Binding an acetyltransferase with a minibinder

A tryptophan on a strand of the target, an acetyltransferase, is the landmark of this site, and side chains from an 84-residue minibinder gather around it.

Target sequence: MNIFIRDEREEDIKEIEELTKAAFLNAEHTSHTEHFIVNNLRKHKQLTVSLVAVEDNTIVGHVAISPVQISSGEKNWYGLGPISVAPNKQGQGIGSLLMNSSLEKLKNQAQKVVFY

Starting binder: QLSPFSLMPFVLYNLDTGKGVLVTPMGNPDVRRAYEKLGPPSDEEIEAAVEEMAKAYGLSEEQKEKYLKTALENAEEFRKRRAQ

Folding the sequences together gives this model.
Amino acid sequence: MNIFIRDEREEDIKEIEELTKAAFLNAEHTSHTEHFIVNNLRKHKQLTVSLVAVEDNTIVGHVAISPVQISSGEKNWYGLGPISVAPNKQGQGIGSLLMNSSLEKLKNQAQKVVFY
Amino acid sequence: QLSPFSLMPFVLYNLDTGKGVLVTPMGNPDVRRAYEKLGPPSDEEIEAAVEEMAKAYGLSEEQKEKYLKTALENAEEFRKRRAQ
């Protein structure tokens, strides 16, 4: 299996949207709006991490991480989701790879960013 | 009625502790296996995290209670498996 993980690109946005629709089409307890979730996070600059899983030049998975604004400000919490995997590729470890890769990226960003 | 803060994440992740609160049913085995490497915080911390999530995303009390129940059940399940 030749799956690799990379950051999303502008040209991926429509493919990510279609993947998200397909991944949640028959999901229980869904409003079928998960694809708008990612678009809204991106629009509002809340998409801290956005990774795609690619197989043979096709996006087969996606994961989003966004900040959670805790009222106290004392906990460093993030929301991880949605995680989308193409229906015909589920159960193959792609979701786990996306989750682990996104958390590693989040940790690396927090350790390396210096702001003045 | 779609806003960036009406979204429901699968996992609330704490960058300081590396712990996670799984707030949805654990249906995807790949996500479950990855979550099992994180581990939950205490029940008290889960309650606090879900309360803050509900405020951040504008959840109703009913929605908050549903997510809290799920998060506590997922944490209990994790602890049982680790004890084996």

That tryptophan is Trp77. Beside it, the binder's first strand makes backbone hydrogen bonds with target Tyr78 and Leu80, while the binder's first helix lies against target Met99 and Leu103. All structures here are computed, and every binding outcome is a prediction drawn from them rather than a measurement. Each mutant carries one or more swaps in the binder and is compared with the parent, the best design so far.

1. Q: What does L7I+L15F do to the strength of the complex? A: It is predicted to weaken it. In a binder loop, Leu7 rests on target Ile37, whereas Ile7 finds no steady partner. Phe15 keeps the contacts of Leu15 and adds target Ala110, but binder Leu38 leaves target Leu103. The lost nonpolar packing may explain the drop, though neither swap is tested alone here.

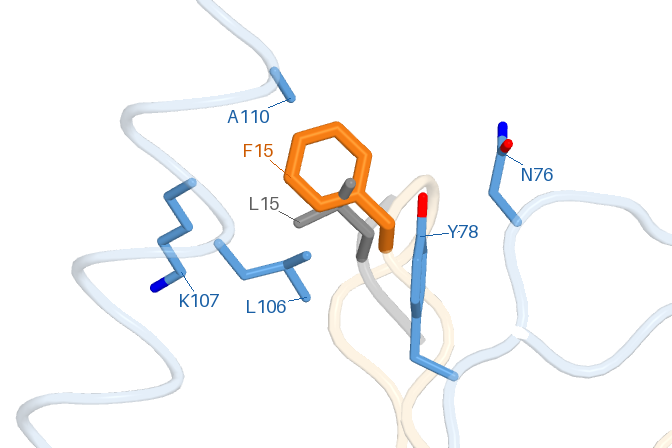
L15F, with the old side chain gray, the new one orange, and target Asn76, Tyr78, Leu106, Lys107 and Ala110 blue. Throughout, dashed lines are the polar contacts of just the one model drawn; the text follows the consensus of the predictions, so the two can differ.

2. Q: Is E52Q a good idea or a bad idea for binding? A: A bad idea; predicted binding drops. Glu52, on the binder's second helix, touches target Ile70 and hydrogen-bonds to Ser71. Gln52 keeps Ile70 but bonds to target Glu74 and Trp77 instead, and binder Leu38 loses target Leu103. The neutral amide's new partners apparently fail to repay the losses.

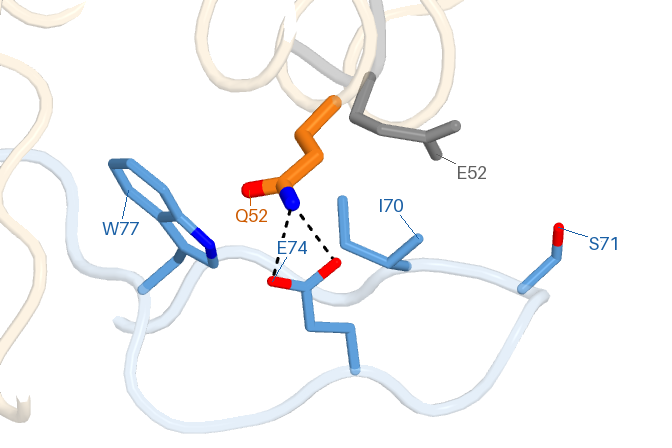
E52Q beside target Ile70, Ser71, Glu74 and Trp77.

3. Q: Is there any binding benefit from V11K? A: None. It is a severe predicted liability. Val11, on the binder's first strand, pairs its backbone with target Leu80, and with lysine there the binder cannot be placed reliably. A charged side chain probably sits badly in such nonpolar surroundings.

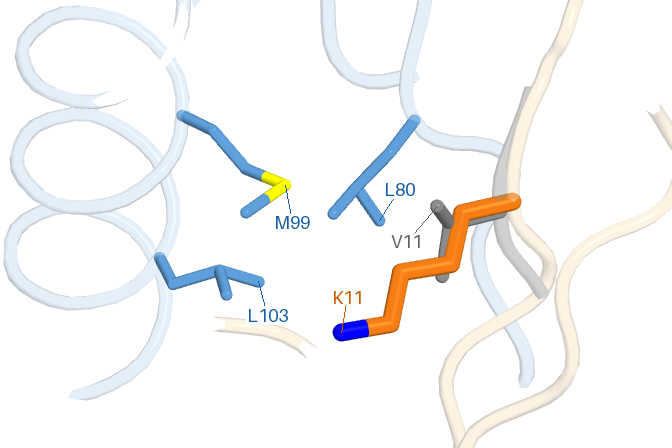
V11K with target Leu80, Met99 and Leu103.

4. Q: Does N14Y+E52D make the binder bind the target better? A: No, it is predicted to bind far worse. In the parent, first-strand Asn14 lies against target Trp77, and Glu52 reaches target Ile70 and Ser71. The mutant has no trustworthy bound arrangement. Tyrosine may crowd the tryptophan, or the shorter aspartate may fall short of its partners, but the effects cannot be separated.

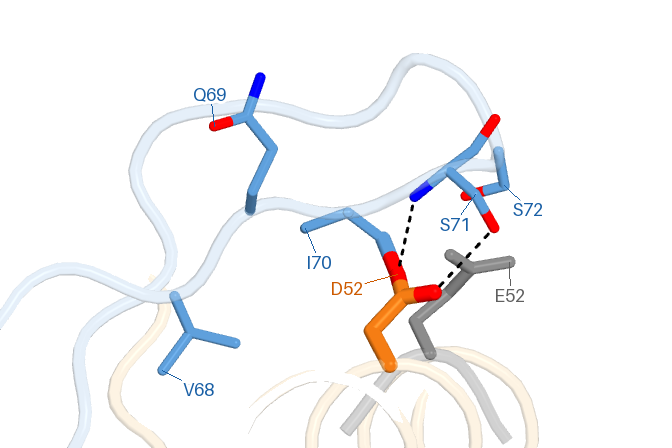
E52D near the target stretch from Val68 to Ser72.

5. Q: If we swap in P9T, does the binder hold onto the target any differently? A: Not really; the predicted hold is much as before. Binder loop residue Pro9 sits against target Gly79, while Thr9 only grazes target Leu80. That small contact seems dispensable, and the parent stays.

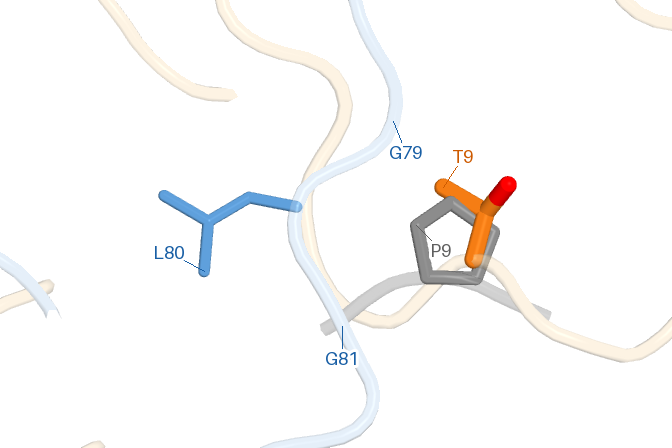
P9T alongside target Gly79, Leu80 and Gly81.

6. Q: What does F10L+A56S do to the strength of the complex? A: Nothing notable is predicted. In the binder loop, Leu10 keeps the backbone bond to target Leu80 and trades the phenylalanine's contacts with target Phe24 and Pro82 for Ile83. Position 56, on the binder's second helix, merely brushes the target either way. An aromatic ring appears unnecessary at position 10.

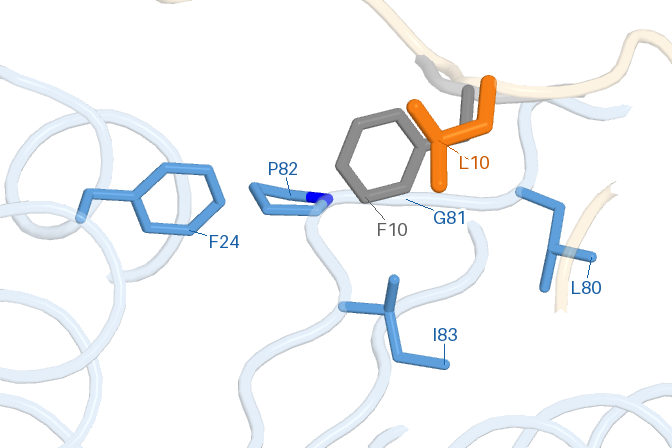
F10L among target Phe24, Leu80, Pro82 and Ile83.

7. Q: Is S6G+F10P a good idea or a bad idea for binding? A: A good idea; predicted affinity rises, and this mutant becomes the parent. Binder loop position 6 has no lasting contact before or after. Pro10 nestles against target Gly81 and Pro82, giving up target Phe24 and the backbone bond to Leu80. Proline has no amide hydrogen to donate, but its ring may fix the loop in a suitable shape. Gly6 could also contribute.

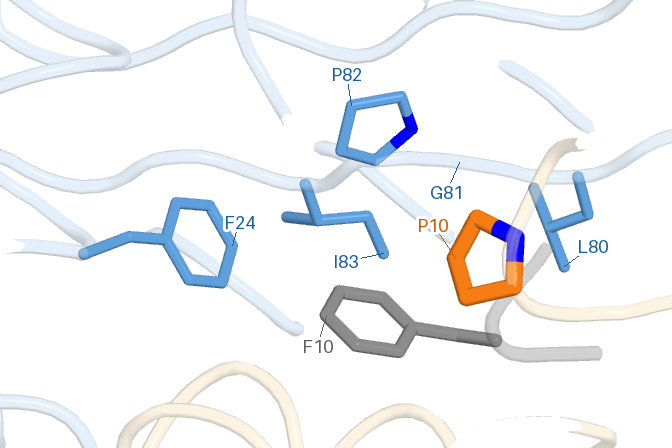
F10P among target Phe24, Leu80, Gly81 and Pro82.

8. Q: Is there any binding benefit from V11I? A: Yes, a predicted benefit, and the swap is carried forward. Like the parent's valine, Ile11 bonds to the backbone of target Leu80 and packs against that residue. Elsewhere, binder Asn28 gains target Phe24, and binder Lys37 gains target Met99. Isoleucine retains the beta branching that suits a strand, and its extra carbon may improve the fit.

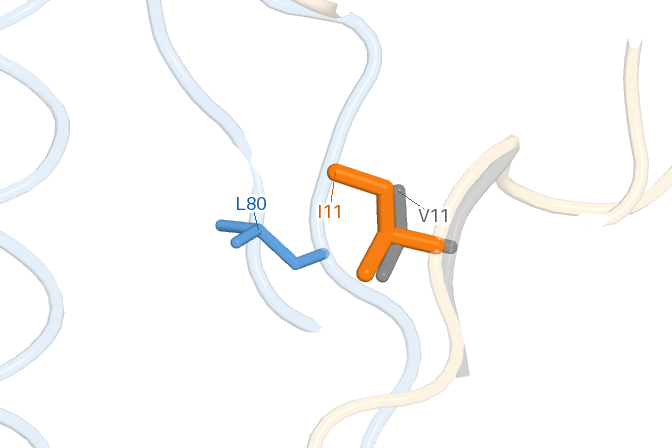
V11I next to target Leu80.

9. Q: Does K37A make the binder bind the target better? A: No, predicted binding stays about the same. Lys37, on the binder's first helix, leans on target Met99, which alanine scarcely reaches. Binder Leu7 meanwhile picks up target Thr33. The lysine's contact seems either minor or easily offset.

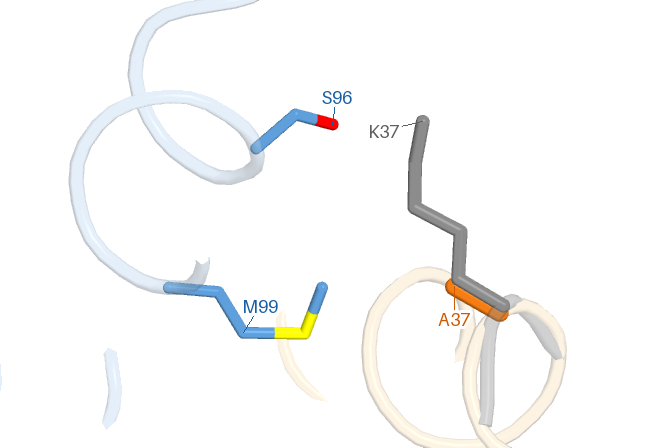
K37A with target Ser96 and Met99.

10. Q: If we swap in A34G, does the binder hold on any differently? A: Not really, by prediction. Removing this methyl group from the binder's first helix leaves only a faint touch on target Met99. Binder Pro9 gains target Leu80 and Gly81, while binder Pro10, Asn28 and Asp30 lose target Pro82, Phe24 and Val85, respectively. These changes may roughly cancel.

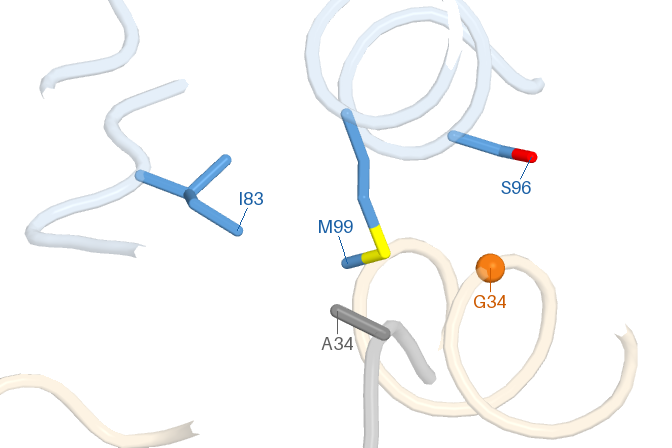
A34G near target Ile83, Ser96 and Met99.

11. Q: What does P10A+D30L do to the strength of the complex? A: It greatly weakens the modelled complex. Binder Ala10 regains the backbone bond to target Leu80 but loses the packing on Gly81 and Pro82. On the binder's first helix, Leu30 meets target Ile83, Val85 and Gly95, just as aspartate does. Binder Pro25, Asn28 and Lys37 also lose contacts, suggesting a wider loosening that either swap could cause.

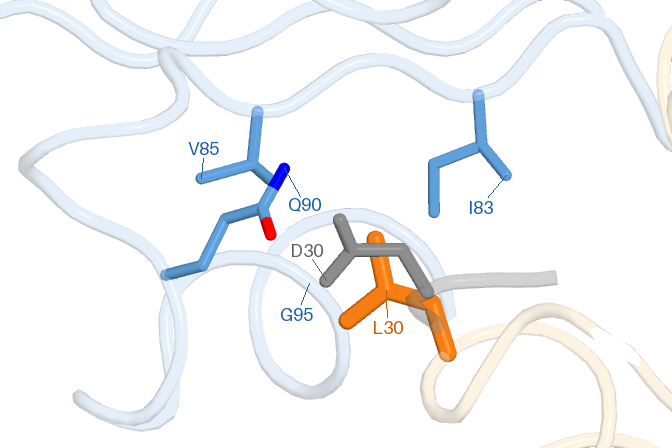
D30L with target Ile83, Val85, Gln90 and Gly95.

12. Q: Is N28D+K37E a good idea or a bad idea for binding? A: Neither, really. Predicted binding holds steady. In a binder loop, Asp28 gives up target Phe24, and on the first helix Glu37 leaves target Met99. Binder Ile11 now reaches Met99, binder Asp30 trades target Val85 for packing and a hydrogen bond at Gly91, and binder Pro10 loses target Pro82. The interface seems to compensate by rearranging.

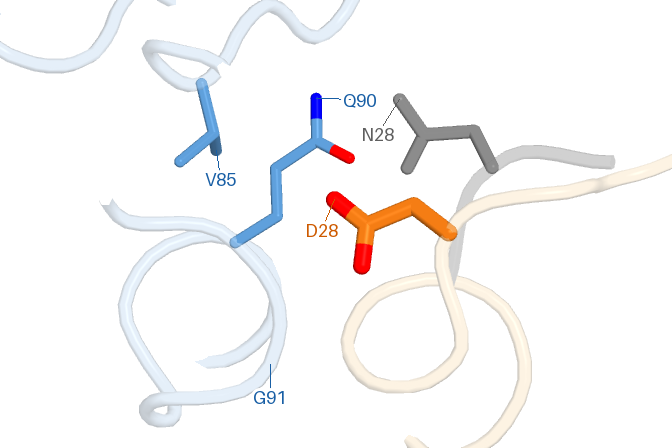
N28D, with the old binder laid onto the new pose, near target Val85, Gln90 and Gly91.

13. Q: Is there any binding benefit from D16K+M26P? A: Yes, a predicted benefit, and both loop swaps join the parent. Lys16 still touches target Asn76 but lacks the aspartate's hydrogen bond to it. Pro26 just skims target Phe24, where methionine has no regular contact. The contacts do not explain the gain; a stiffer loop is one possibility, but neither swap can claim the credit.

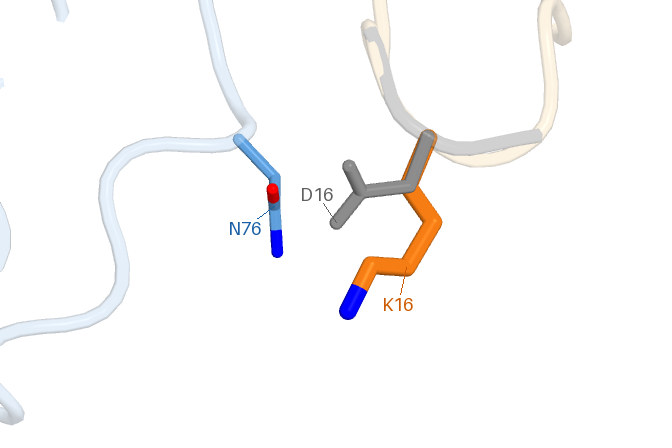
D16K beside target Asn76.

14. Q: Does S3A+I11L make the binder bind the target better? A: No, it is expected to bind worse. Near the binder's N-terminus, Ala3 loses the serine's light touch on target Asn40. Leu11 keeps the bond and packing with target Leu80, and binder Tyr13 gains that residue too. However, binder Pro10 comes off target Gly81 and Pro82, and binder Asn28 off target Phe24. Leucine branches farther from the backbone and may seat the strand differently, though S3A could share the blame.

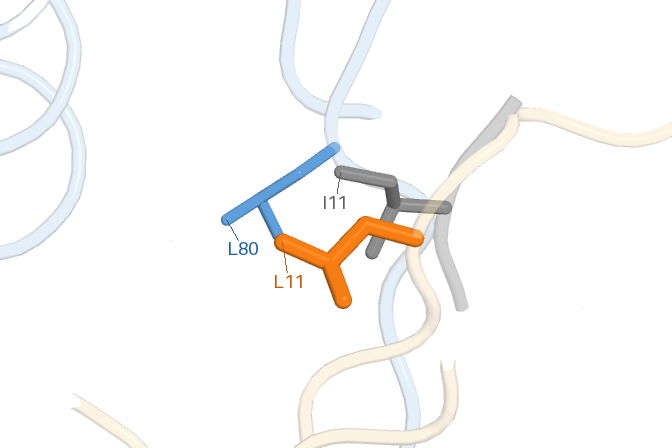
I11L next to target Leu80.

15. Q: If we swap in F5Y+P10I, does the binder hold on any differently? A: Yes, its predicted hold weakens. In the binder loop, Tyr5 loses a glancing contact with target Phe36, and Ile10 exchanges packing on target Gly81 and Pro82 for the backbone bond to Leu80. The binder shifts, taking its Asn28 away from target Phe24 and Ile83, and its Asp30 away from target Val85. Losing the proline is a plausible cause, though it is not isolated.

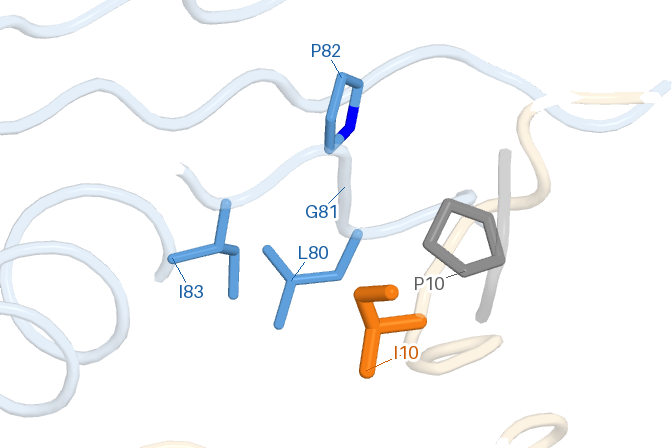
P10I along target Leu80, Gly81, Pro82 and Ile83.

16. Q: What does L15F alone do to the strength of the complex? A: Nothing notable is predicted. Just past the binder's first strand, Phe15 keeps the backbone bond to target Asn76 and the packing on Tyr78, Leu106 and Lys107. Its larger ring adds packing on target Asn76 and Ala110 without evident reward. This points to L7I as the trouble in the first mutant, although the parents differ.

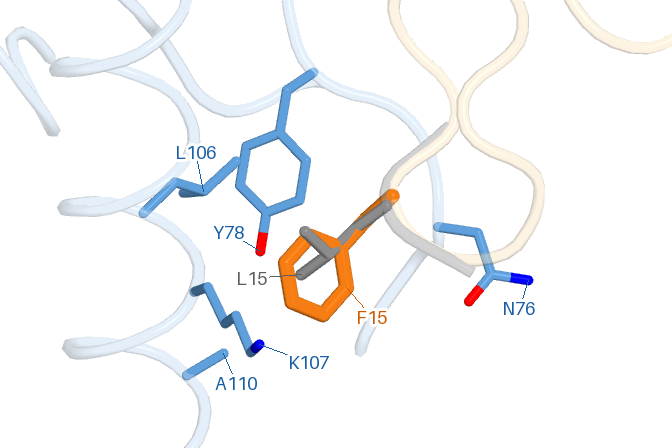
L15F among target Asn76, Tyr78, Leu106, Lys107 and Ala110.

17. Q: Is Y13H+N28S a good idea or a bad idea for binding? A: A bad idea; predicted binding drops steeply. On the binder's first strand, His13 keeps the backbone bond to target Tyr78 but touches Leu80 instead of the target helix at Leu103 and Leu106. Binder Ser28 loses the asparagine's contact with target Phe24 and its bond to the Ile83 backbone. Since position 28 tolerates aspartate in an earlier pair, the smaller, more polar ring at 13 is the likelier cause, though that is unproven.

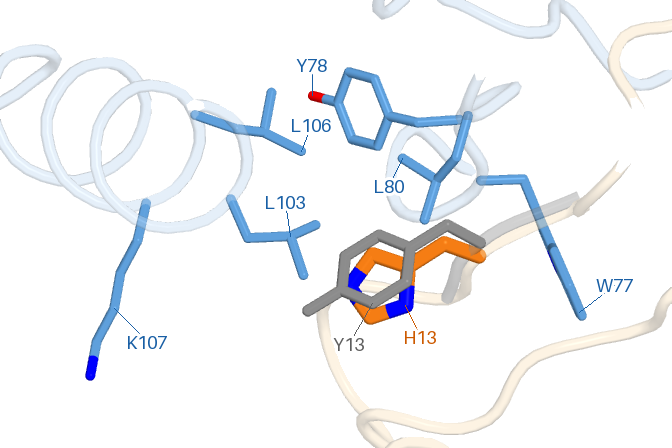
Y13H with target Tyr78, Leu80, Leu103 and Leu106.

18. Q: Is there any binding benefit from P10R+K37N? A: None. It is a large predicted liability. Binder Arg10 abandons target Gly81 and Pro82 for a salt bridge with target Glu34 and a bond to the His29 backbone. Binder Asn37 loses target Met99 and binder Val31 loses target Phe24, while binder Tyr13 gains target Leu80. Other swaps at 37 are tolerated, so the arginine is the main suspect, despite its new polar contacts.

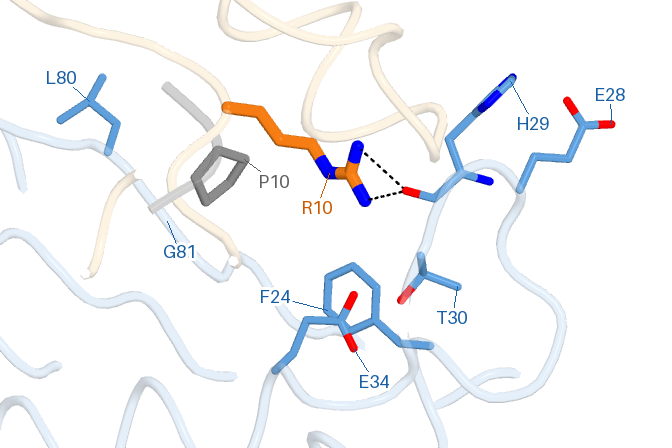
P10R near target Phe24, His29, Glu34, Leu80 and Gly81.

The best design is mutant 13, which carries S6G+F10P+V11I+D16K+M26P. It is predicted to bind far better than the starting binder, and its interface is modelled with confidence.

Final binder: QLSPFGLMPPILYNLKTGKGVLVTPPGNPDVRRAYEKLGPPSDEEIEAAVEEMAKAYGLSEEQKEKYLKTALENAEEFRKRRAQ

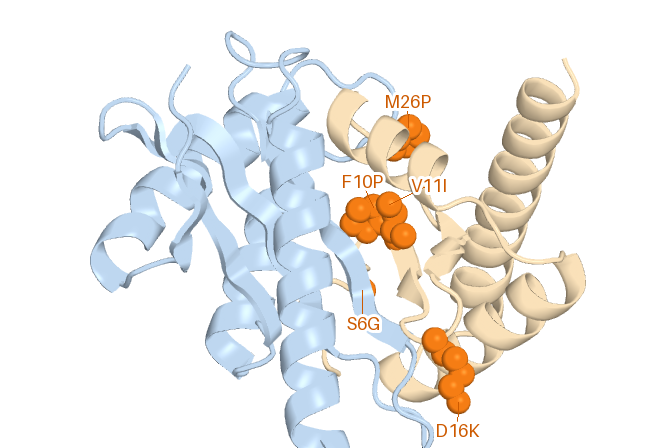
The final complex, with the target pale blue, the binder pale orange, and side chains that differ from the start as orange spheres.

The predictions favor a binder that pairs its backbone with target Leu80, Tyr78 and Asn76 through positions 11, 13 and 15. They prefer a beta-branched nonpolar residue at 11, with isoleucine the best tried. Position 13 appears to need a large ring that reaches target Leu103 and Leu106, while 15 accepts leucine or phenylalanine. Just before the strand, proline at 10 fits against target Gly81 and Pro82; every mutant that removes it fares worse, although each carries a second swap.

Around that core, the favored design encloses target Trp77 with binder Leu12, Asn14, Val21 and Ala49. It keeps its Leu7 on target Ile37 and its Glu52 on target Ile70, while its Asn28, Asp30 and Val31 cover the target patch around Phe24 and Ile83. Binder positions 9, 34, 37 and 56 look more forgiving. The predictions argue against a charge at 11, against replacing the glutamate at 52, and against giving up close nonpolar packing at 10 for a hydrogen bond or salt bridge.